A protein surface made largely of β-strands poses an awkward chemical problem. Its backbone groups need well-aligned hydrogen-bond partners, and its nonpolar side chains lie among charged ones, so covering the former risks stripping water from the latter. The site in this case was such a surface, on a carboxypeptidase-like regulatory domain-containing protein from Streptomycetaceae, and the binder was a nanobody. All structures and binding outcomes described here were computed, and none was checked by experiment.

Target sequence: MHVNPPKHWGKYAGTVLGADDAGGTAPLAGATVRLDAKTSSHTLTTAEDGTFALWLDARDAPLTVTVTKDGYQPATAKVKIEKGETTIGDFTLKKAP

Starting nanobody: EVQLVESGGGLVEAGGSLRLSCVASGLTSDIQRMAWFRQVPGQEREFVSHIRVSGGSTYYADSVKGRFTISRDNAKNAMYLQMNELKPDDTAVYYCAADKYQPGRSIRASNYDFWGQGTQVTVSS

Backbone model:
């Protein structure tokens, strides 16, 4: 695929997995990925394979990333985005007690 | 020392399949990501796919998603790339790489500390 984003933009992408109590993992569809940047906020929903992706202005980094799903403990990360790069945000959510 | 050895490359007709293997030795516990890259002479190494050692999450370049499947066998310290529906544009030297994962690291080749010597894949029409 040939994509020409704005010059200052980078891609943030990754996969969300859900962990079970037996140590297994599986893709977690329908999880919410909230990206809070310096001047903007974005909300994504993971696909059937647990993936998400967004192109965004790297100058608006760092991002605070919050991943949630009903029945799972939330996860958060602080992420720097660089222009012209794909930055990976892989998360494994543990089930809520 | 970490050593990565690729195998399984070869000549295949367009539309065909190949399975690449990467056998690792000397992996330390802080190495948490393995990947496949490919390179055509005169071009930079191109990210193909990665897999997390722990948890097994995967990510694919758009150009191969749906056609290639990365997998790992923890008992053998091996990583595989099943390549289906091969196209002439997939022709390249394929490299296995390993990296200490940190949240927010990119797919950029310069983040990877350990590399194999490569295996040639040639796809003919």
């Amino acid at each position: 695929m040939h994509v020409n984003p704005p010059k200052h933009w980078g891609k943030y992408a990754g996969t969300v997995l859900g962990a079970d109590d037996a140590g297994g993992t599986a893709p977690l569809a329908g999880a919410t990925v909230r990206l809070d940047a310096k001047t903007s906020s974005h909300t994504l929903t993971t696909a059937e394979d647990g993936t998400f992706a967004l192109w965004l202005d790297a100058r608006d980094a760092p991002l605070t990333v919050t991943v949630t799903k009903d029945g799972y403990q939330p996860a958060t990360a602080k992420v720097k985005i660089e222009k012209g790069e794909t930055t990976i945000g892989d998360f494994t959510l543990k089930k809520a007690p | 020392e970490v050593q990565l050895v690729e195998s399984g490359g070869g000549l295949v007709e367009a539309g065909g399949s190949l399975r690449l293997s990467c056998v690792a030795s000397g992996l330390t516990s802080d190495i948490q990501r393995m990947a496949w890259f490919r390179q055509v002479p005169g071009q930079e190494r191109e990210f193909v796919s990665h897999i997390r050692v722990s948890g097994g999450s995967t990510y694919y370049a758009d150009s191969v998603k749906g056609r290639f499947t990365i997998s790992r066998d923890n008992a053998k310290n091996a990583m595989y790339l099943q390549m289906n529906e091969l196209k002439p544009d997939d022709t390249a030297v394929y490299y296995c790489a390993a990296d200490k994962y940190q949240p927010g690291r990119s797919i950029r080749a310069s983040n990877y500390d350990f590399w194999g010597q490569g295996t040639q894949v040639t796809v003919s029409s």

Residues are numbered sequentially along each chain, without an antibody numbering scheme. In the starting model, the binder's CDR2 lay across the target's Ala13, Thr15, Leu17, Ile88 and Asp90. Its CDR3 made backbone hydrogen bonds to the target's Thr86 and Ile88 and reached Glu85, while framework residues formed salt bridges with the target's Lys11 and Asp49. Each new design was made from the best design so far and compared with it.

The first change was Arg52Tyr in CDR2, where the arginine only grazed the target's Asp90. In this binder, Arg52Tyr reduced predicted binding. The variant could not be placed reliably on the target, so there were no new contacts to inspect. A positive charge near an aspartate can help even without close contact, and its loss may have mattered.

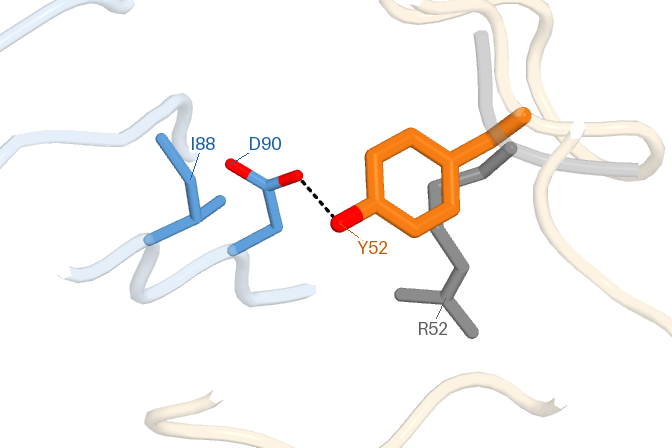
Arg52Tyr near the target's Ile88 and Asp90, with the old side chain gray, the new one orange and target residues blue, as in all the close-ups. Here and below, any dashes link polar atoms that lie close in one sampled model; only those that persist from model to model count as bonds in the text.

The next design combined Arg52Phe with Thr58Val, replacing the same arginine and a CDR2 threonine whose backbone hydrogen-bonded to the target's Thr15. Here is what the pair did to the binder: it lowered predicted affinity. Again no trustworthy complex emerged. Valine retains the backbone groups of threonine, which put some suspicion on the aromatic ring at 52, but the effects could not be separated.

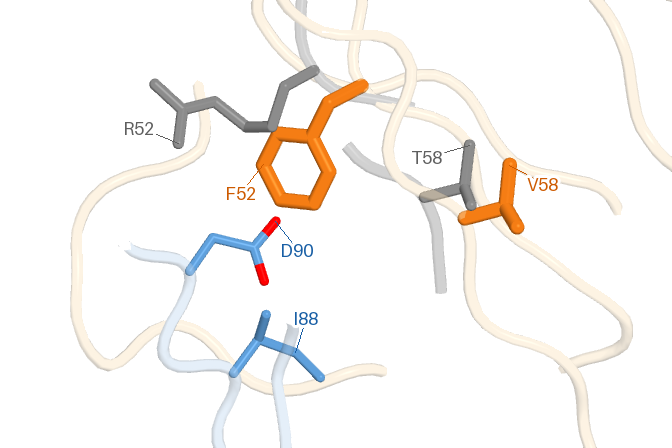
Arg52Phe and Thr58Val, with the target's Ile88 and Asp90.

Ser57Asn changed a CDR2 serine that rested against the target's Thr15 and Leu17 and hydrogen-bonded to Asp90. Upon this change, the complex was predicted to form more readily. The asparagine hydrogen-bonded to the backbone of the target's Thr15 and Phe91 while lying against Leu17 and Asp90, and the binder's Arg52 settled against Asp90 too. An amide can both donate and accept hydrogen bonds, which probably suited it to bridging these two strands. This became the best design so far.

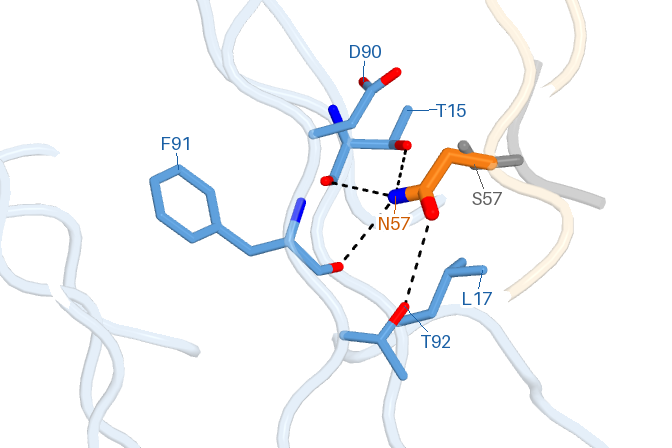
Ser57Asn among the target's Thr15, Leu17, Asp90, Phe91 and Thr92.

Arg33Ser in CDR1 was then paired with Gly104Met in CDR3. The arginine had brushed the target's Ile88, and the glycine lay loosely beside Val79, Lys80, Thr87 and Ile88. With these changes, the modelled complex seemed far more loosely bound, and its arrangement was uncertain. A long side chain may have been hard to accommodate at 104, although removing Arg33 could equally have been responsible.

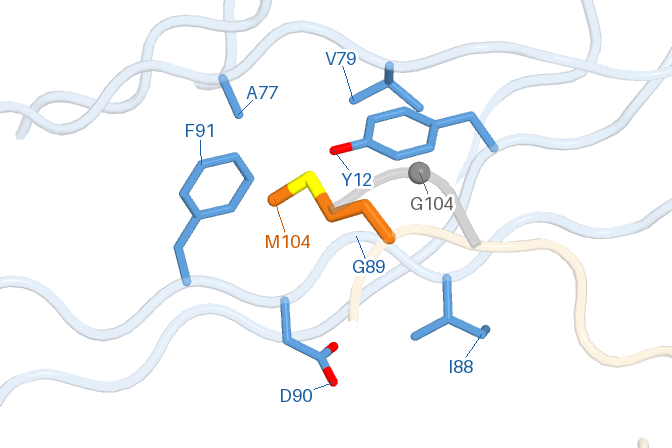
Gly104Met, with the target's Tyr12, Ala77, Val79 and Ile88 through Phe91.

Arg52Lys exchanged the binder's arginine, now resting against the target's Asp90, for the other strongly basic residue. For this variant, predicted affinity held steady. Lysine made the same contact, suggesting that a flexible, positively charged side chain mattered more here than arginine's particular shape. With no clear gain, Arg52 stayed.

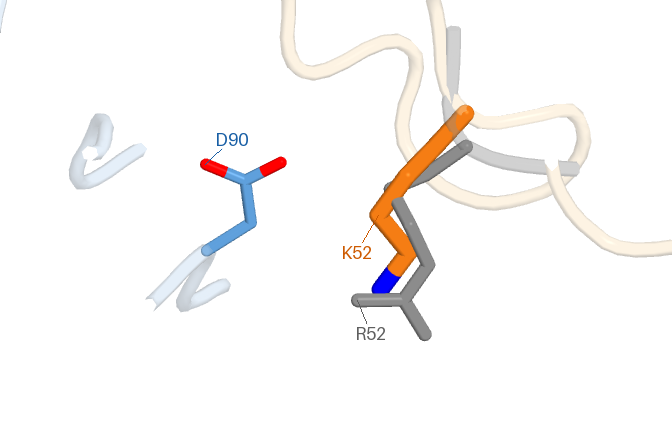
Arg52Lys beside the target's Asp90.

Gly104Asp and Arg108Lys came together in CDR3. The glycine had only glancing contacts around the target's Lys80 and Thr87, whereas the arginine formed salt bridges with Glu82 and Glu85. In this binder, the pair boosted predicted binding. Asp104 sat lightly against the target's Lys80 and Thr87, and Lys108 kept the bridge to Glu82 while leaning on Glu85. The binder's Ser106 gained a hydrogen bond to Glu82 and its His50 closed against Asp90, although its Arg105 lost a backbone bond to Ile88 and its Tyr59 left Thr86. An acid near Lys80 may have helped, but neither change could be credited alone. Both were carried forward.

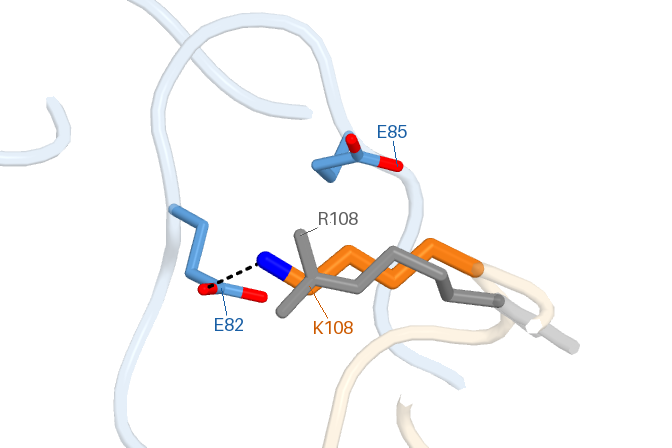
Arg108Lys with the target's Glu82 and Glu85.

Asp104Asn with Ser106Thr altered the aspartate near the target's Lys80 and the serine that bonded to Glu82 and touched Glu85. Their effect on the binder was to leave predicted affinity about unchanged. Asn104 met the target's Val79 and made a backbone hydrogen bond with Ile88, and Thr106 lay against Glu85 and Thr86. Other contacts returned, including the binder's Arg105 with Ile88, but the bond to Glu82 disappeared and the binder's His50 let go of Asp90. Gains and losses apparently balanced, and the changes were not kept.

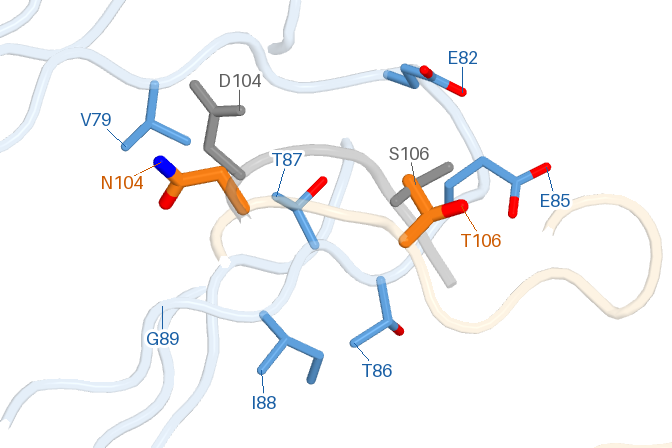
Asp104Asn and Ser106Thr, with the target's Val79, Glu82 and Glu85 through Gly89.

His50Asn was combined with Pro103Val. The CDR2 histidine touched the target's Ile88 and Asp90 and hydrogen-bonded to the latter, while the CDR3 proline had no lasting target contact. Upon these changes, the complex was predicted to form less readily. Asn50 scarcely reached Ile88 and no longer engaged Asp90, Val103 stayed clear of the target, and the binder's Ser106 lost its bond to Glu82. The smaller residue at 50 was a plausible cause, though removing proline could also have loosened CDR3.

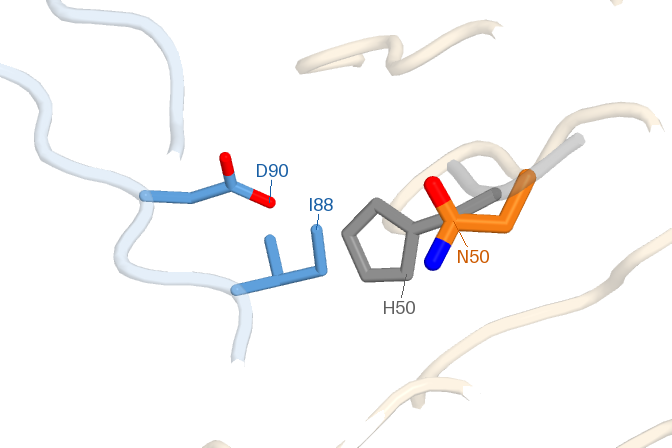
His50Asn beside the target's Ile88 and Asp90.

Asp104Ala and Ser106Gly trimmed the CDR3 side chains that lay near the target's Lys80 and bonded to Glu82, respectively. With this pair, the modelled complex seemed more loosely bound. Ala104 gained contact with the target's Val79 and a backbone bond to Ile88, but Gly106 merely skimmed Thr86 and Thr87, and the binder's Lys108 lost its salt bridge to Glu82. The weakened hold on the target's glutamates, perhaps with added flexibility from glycine, may have outweighed the gains.

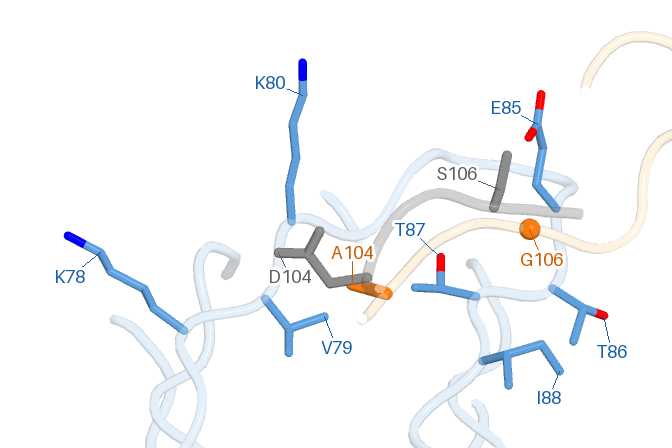
Asp104Ala and Ser106Gly, with the target's Lys78 through Lys80 and Glu85 through Ile88.

Asn57Lys replaced the binder's amide that linked the backbones of the target's Thr15 and Phe91. For this variant, predicted affinity declined sharply, and no dependable binding geometry was found. Although the target's Asp90 offered a nearby negative charge, lysine is longer than asparagine and its side chain cannot accept a hydrogen bond, so it probably could not reproduce the link.

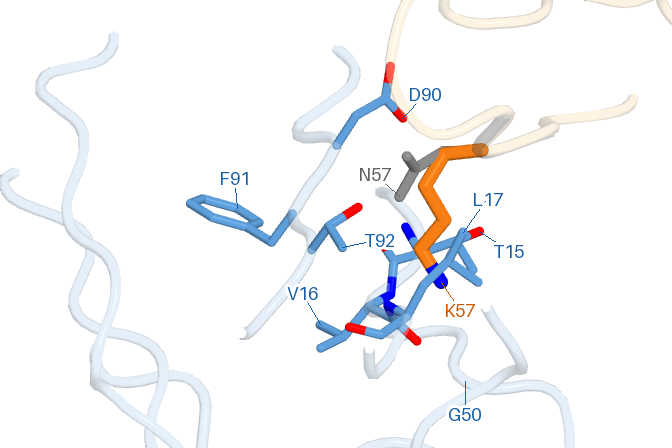
Asn57Lys laid onto the earlier design's pose, with target residues including Thr15, Leu17, Asp90 and Phe91.

Arg52Tyr was next tried alongside Arg105Gln. The binder's Arg52 lay against the target's Asp90, and Arg105, in CDR3, just brushed Thr87. In this binder, the combination greatly reduced predicted binding and left the placement on the target unresolved. Tyrosine at 52 had already been unfavorable alone, so it likely contributed, while the part played by Gln105 remained unknown.

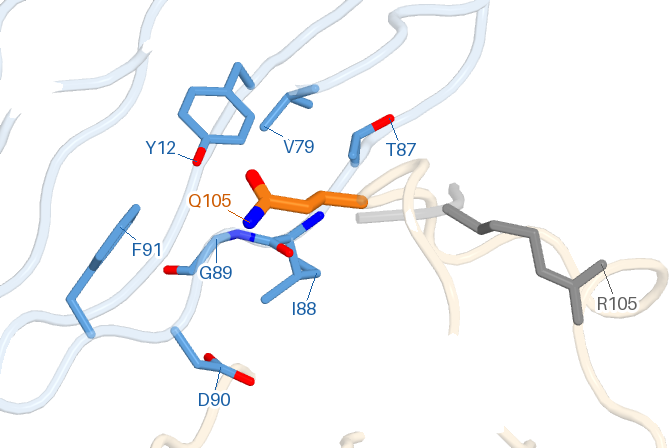
Arg105Gln laid onto the earlier design's pose, with the target's Tyr12, Val79 and Thr87 through Phe91.

Arg52Thr and Ser106Glu changed the binder's arginine beside the target's Asp90 and its serine bonded to Glu82. What they did to the binder was to lower its predicted affinity steeply. Thr52 still touched Asp90 but offered no countercharge, and Glu106 brought a negative charge close to Glu82 while lying against Glu85. Both changes made the binder more negative opposite acidic target residues, a likely penalty that new hydrogen bonds from its Asn57 did not offset.

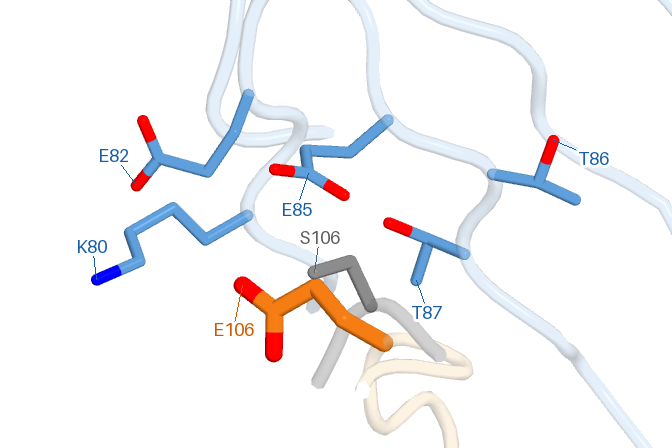
Ser106Glu with the target's Lys80, Glu82, Glu85, Thr86 and Thr87.

Ser106Thr with Lys108Arg altered two CDR3 residues that each bonded to the target's Glu82 and touched Glu85. Upon these changes, the complex was predicted to form about as readily as before. Thr106 lay against the target's Glu85 and Thr86, Arg108 formed its salt bridge with Glu85, and the binder's Arg105 regained its backbone bond to Ile88. This acidic patch seemed to accept more than one arrangement of a small hydroxyl residue and a base. Ser106 and Lys108 were retained.

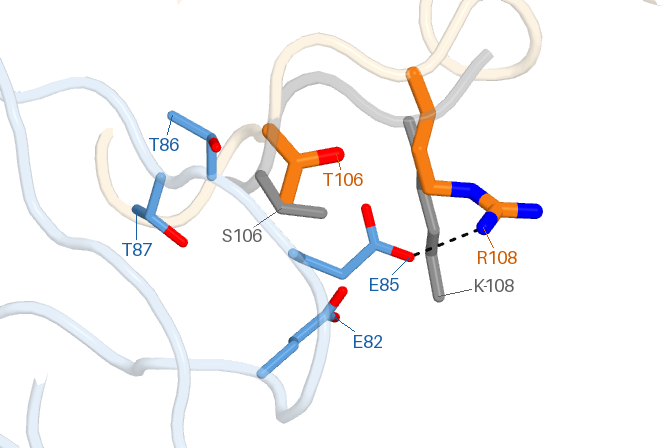
Ser106Thr and Lys108Arg, with the target's Glu82, Glu85, Thr86 and Thr87.

Tyr59Ala removed a CDR2 ring that covered the target's Ala13 and Ile88. With this change, the modelled complex seemed more loosely bound. Alanine still touched Ile88 but no longer reached Ala13, and the binder's Thr58 lost its backbone bond to Thr15. The binder's Asp62 gained a salt bridge to the target's Lys11, yet this apparently could not make up for leaving a nonpolar patch less well covered.

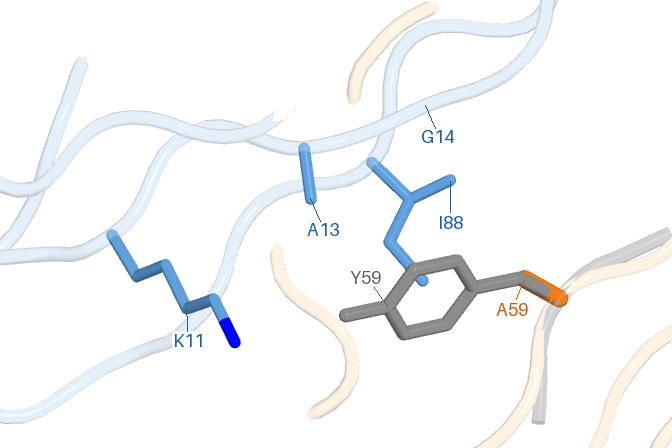
Tyr59Ala with the target's Lys11, Ala13, Gly14 and Ile88.

Asn57Leu put a nonpolar residue of similar size in place of the asparagine that bonded to the target's Thr15 and Phe91 backbones. For this variant, predicted affinity declined markedly. Leucine fitted against the target's Thr15, Leu17 and Asp90 but made neither hydrogen bond. The binder's His50 and Thr58 also lost their bonds to Asp90 and Thr15, although its Arg52 gained a salt bridge to Asp90. Filling the space was evidently insufficient, probably because the backbone groups there needed a polar partner.

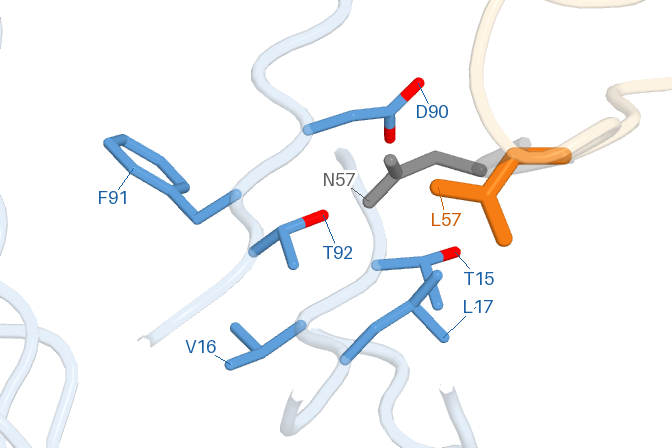
Asn57Leu among the target's Thr15 through Leu17 and Asp90 through Thr92.

His50Arg changed the binder's histidine that touched the target's Ile88 and hydrogen-bonded to Asp90. In this binder, His50Arg reduced predicted binding. Arginine kept the contact with Ile88 and made a salt bridge to Asp90, but it no longer sat snugly against that aspartate, and the binder's Thr58 lost its backbone bond to Thr15. The compact ring may simply have fitted better than a long, charged side chain.

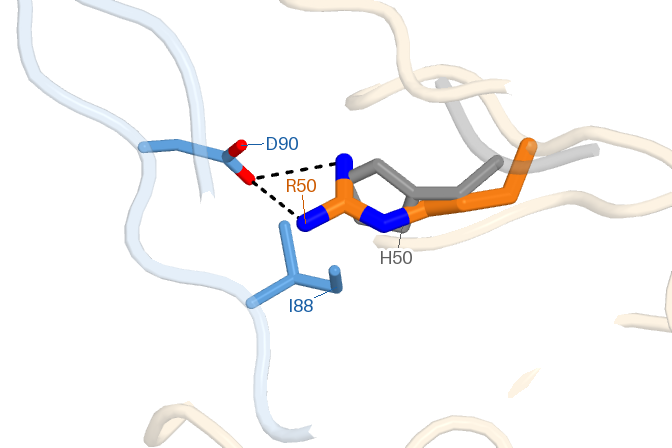
His50Arg beside the target's Ile88 and Asp90.

Val53Trp enlarged a CDR2 residue that made no persistent contact with the target. Here is what it did to the binder: it raised predicted affinity. The tryptophan also stayed off the target, but the neighboring Arg52 gained a salt bridge to the target's Asp90. The ring may have steadied the loop or steered that arginine, though no direct contact explained the gain. This became the best design so far.

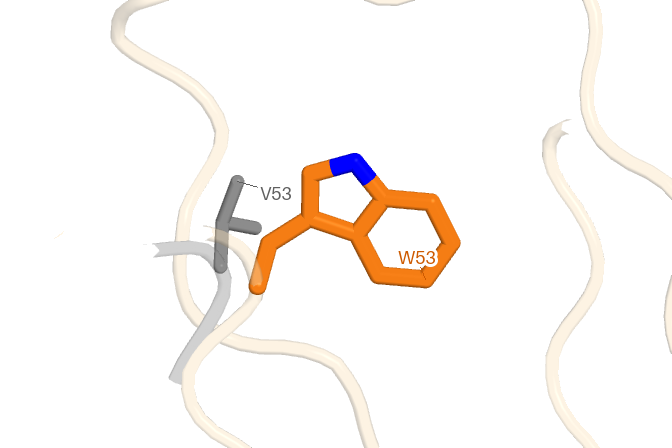
Val53Trp, with no target residue close enough to be drawn.

Ser106Ala was paired with Ile107Glu in CDR3. The serine bonded to the target's Glu82, and the isoleucine lay against Thr86 and Ile88 while sharing a backbone hydrogen bond with Thr86. Upon these changes, the complex was predicted to form far less readily, and no convincing structure was obtained. Placing a carboxylate against Ile88, near an already acidic patch, was probably costly, but the lost hydroxyl at 106 may have contributed.

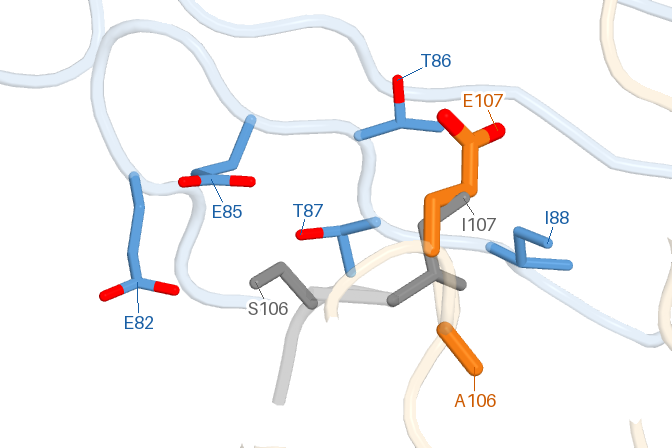
Ser106Ala and Ile107Glu laid onto the earlier design's pose, with the target's Glu82 and Glu85 through Ile88.

Asp104Gln lengthened and neutralized the CDR3 residue that now rested against the target's Lys80. With this change, the modelled complex seemed much more loosely bound. Glutamine reached a different spot, hydrogen-bonding to the target's Tyr12 and touching Ala77 and Val79. Despite some contacts gained elsewhere, the binder's Arg52 lost its salt bridge to Asp90, its His50 eased away from Asp90, and its Ser106 lost the bond to Glu82. Since neutral asparagine had been tolerated in an earlier pair, the extra length may have mattered more than the charge, perhaps by shifting the binder on the target.

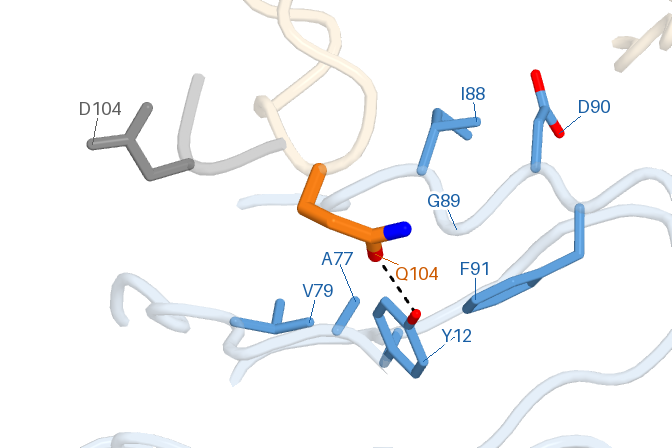
Asp104Gln with the old binder laid onto the new pose, among the target's Tyr12, Ala77, Val79 and Ile88 through Phe91.

The best design overall carried Val53Trp, Ser57Asn, Gly104Asp and Arg108Lys. It was predicted to bind far better than the starting nanobody, although its modelled interface was only moderately certain.

Final sequence: EVQLVESGGGLVEAGGSLRLSCVASGLTSDIQRMAWFRQVPGQEREFVSHIRWSGGNTYYADSVKGRFTISRDNAKNAMYLQMNELKPDDTAVYYCAADKYQPDRSIKASNYDFWGQGTQVTVSS

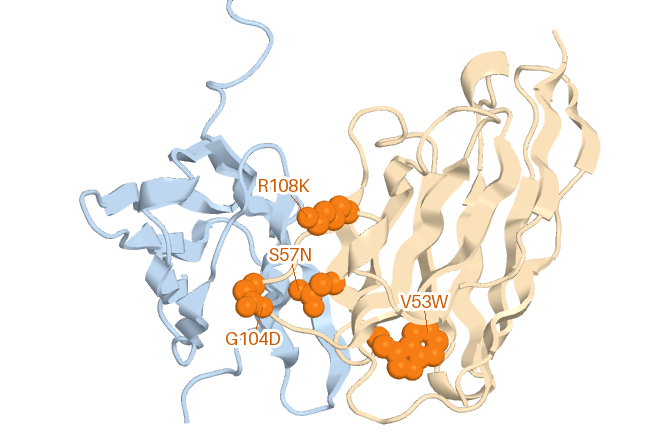
The whole final complex, with the target pale blue, the binder pale orange and the side chains that differ from the start shown as orange spheres.

For this target, the predictions favored a CDR2 with asparagine at 57 to bridge the target's Thr15 and Phe91 backbones, histidine at 50 against Ile88 and Asp90, and arginine or lysine at 52 facing Asp90. They favored tyrosine at 59 over the target's Ala13 and Ile88, where it also bonded to Lys11 in the final model, and tryptophan at 53 as apparently indirect support. The binder's Thr58 backbone bond to Thr15 and its Lys65 salt bridge to Asp49 completed that side of the interface.

In CDR3, the predictions favored a short polar residue at 104 near the target's Lys80 or Val79, serine or threonine at 106 and a base at 108 toward Glu82 and Glu85, and isoleucine retained at 107 along Thr86 and Ile88. Much of that evidence came from paired changes and was therefore less firm. The predictions argued against lysine or leucine at 57, uncharged residues at 52, long side chains at 104 and acids at 106 or 107, and against trading the fit around the target's Asp90 and Thr15 for an extra contact elsewhere.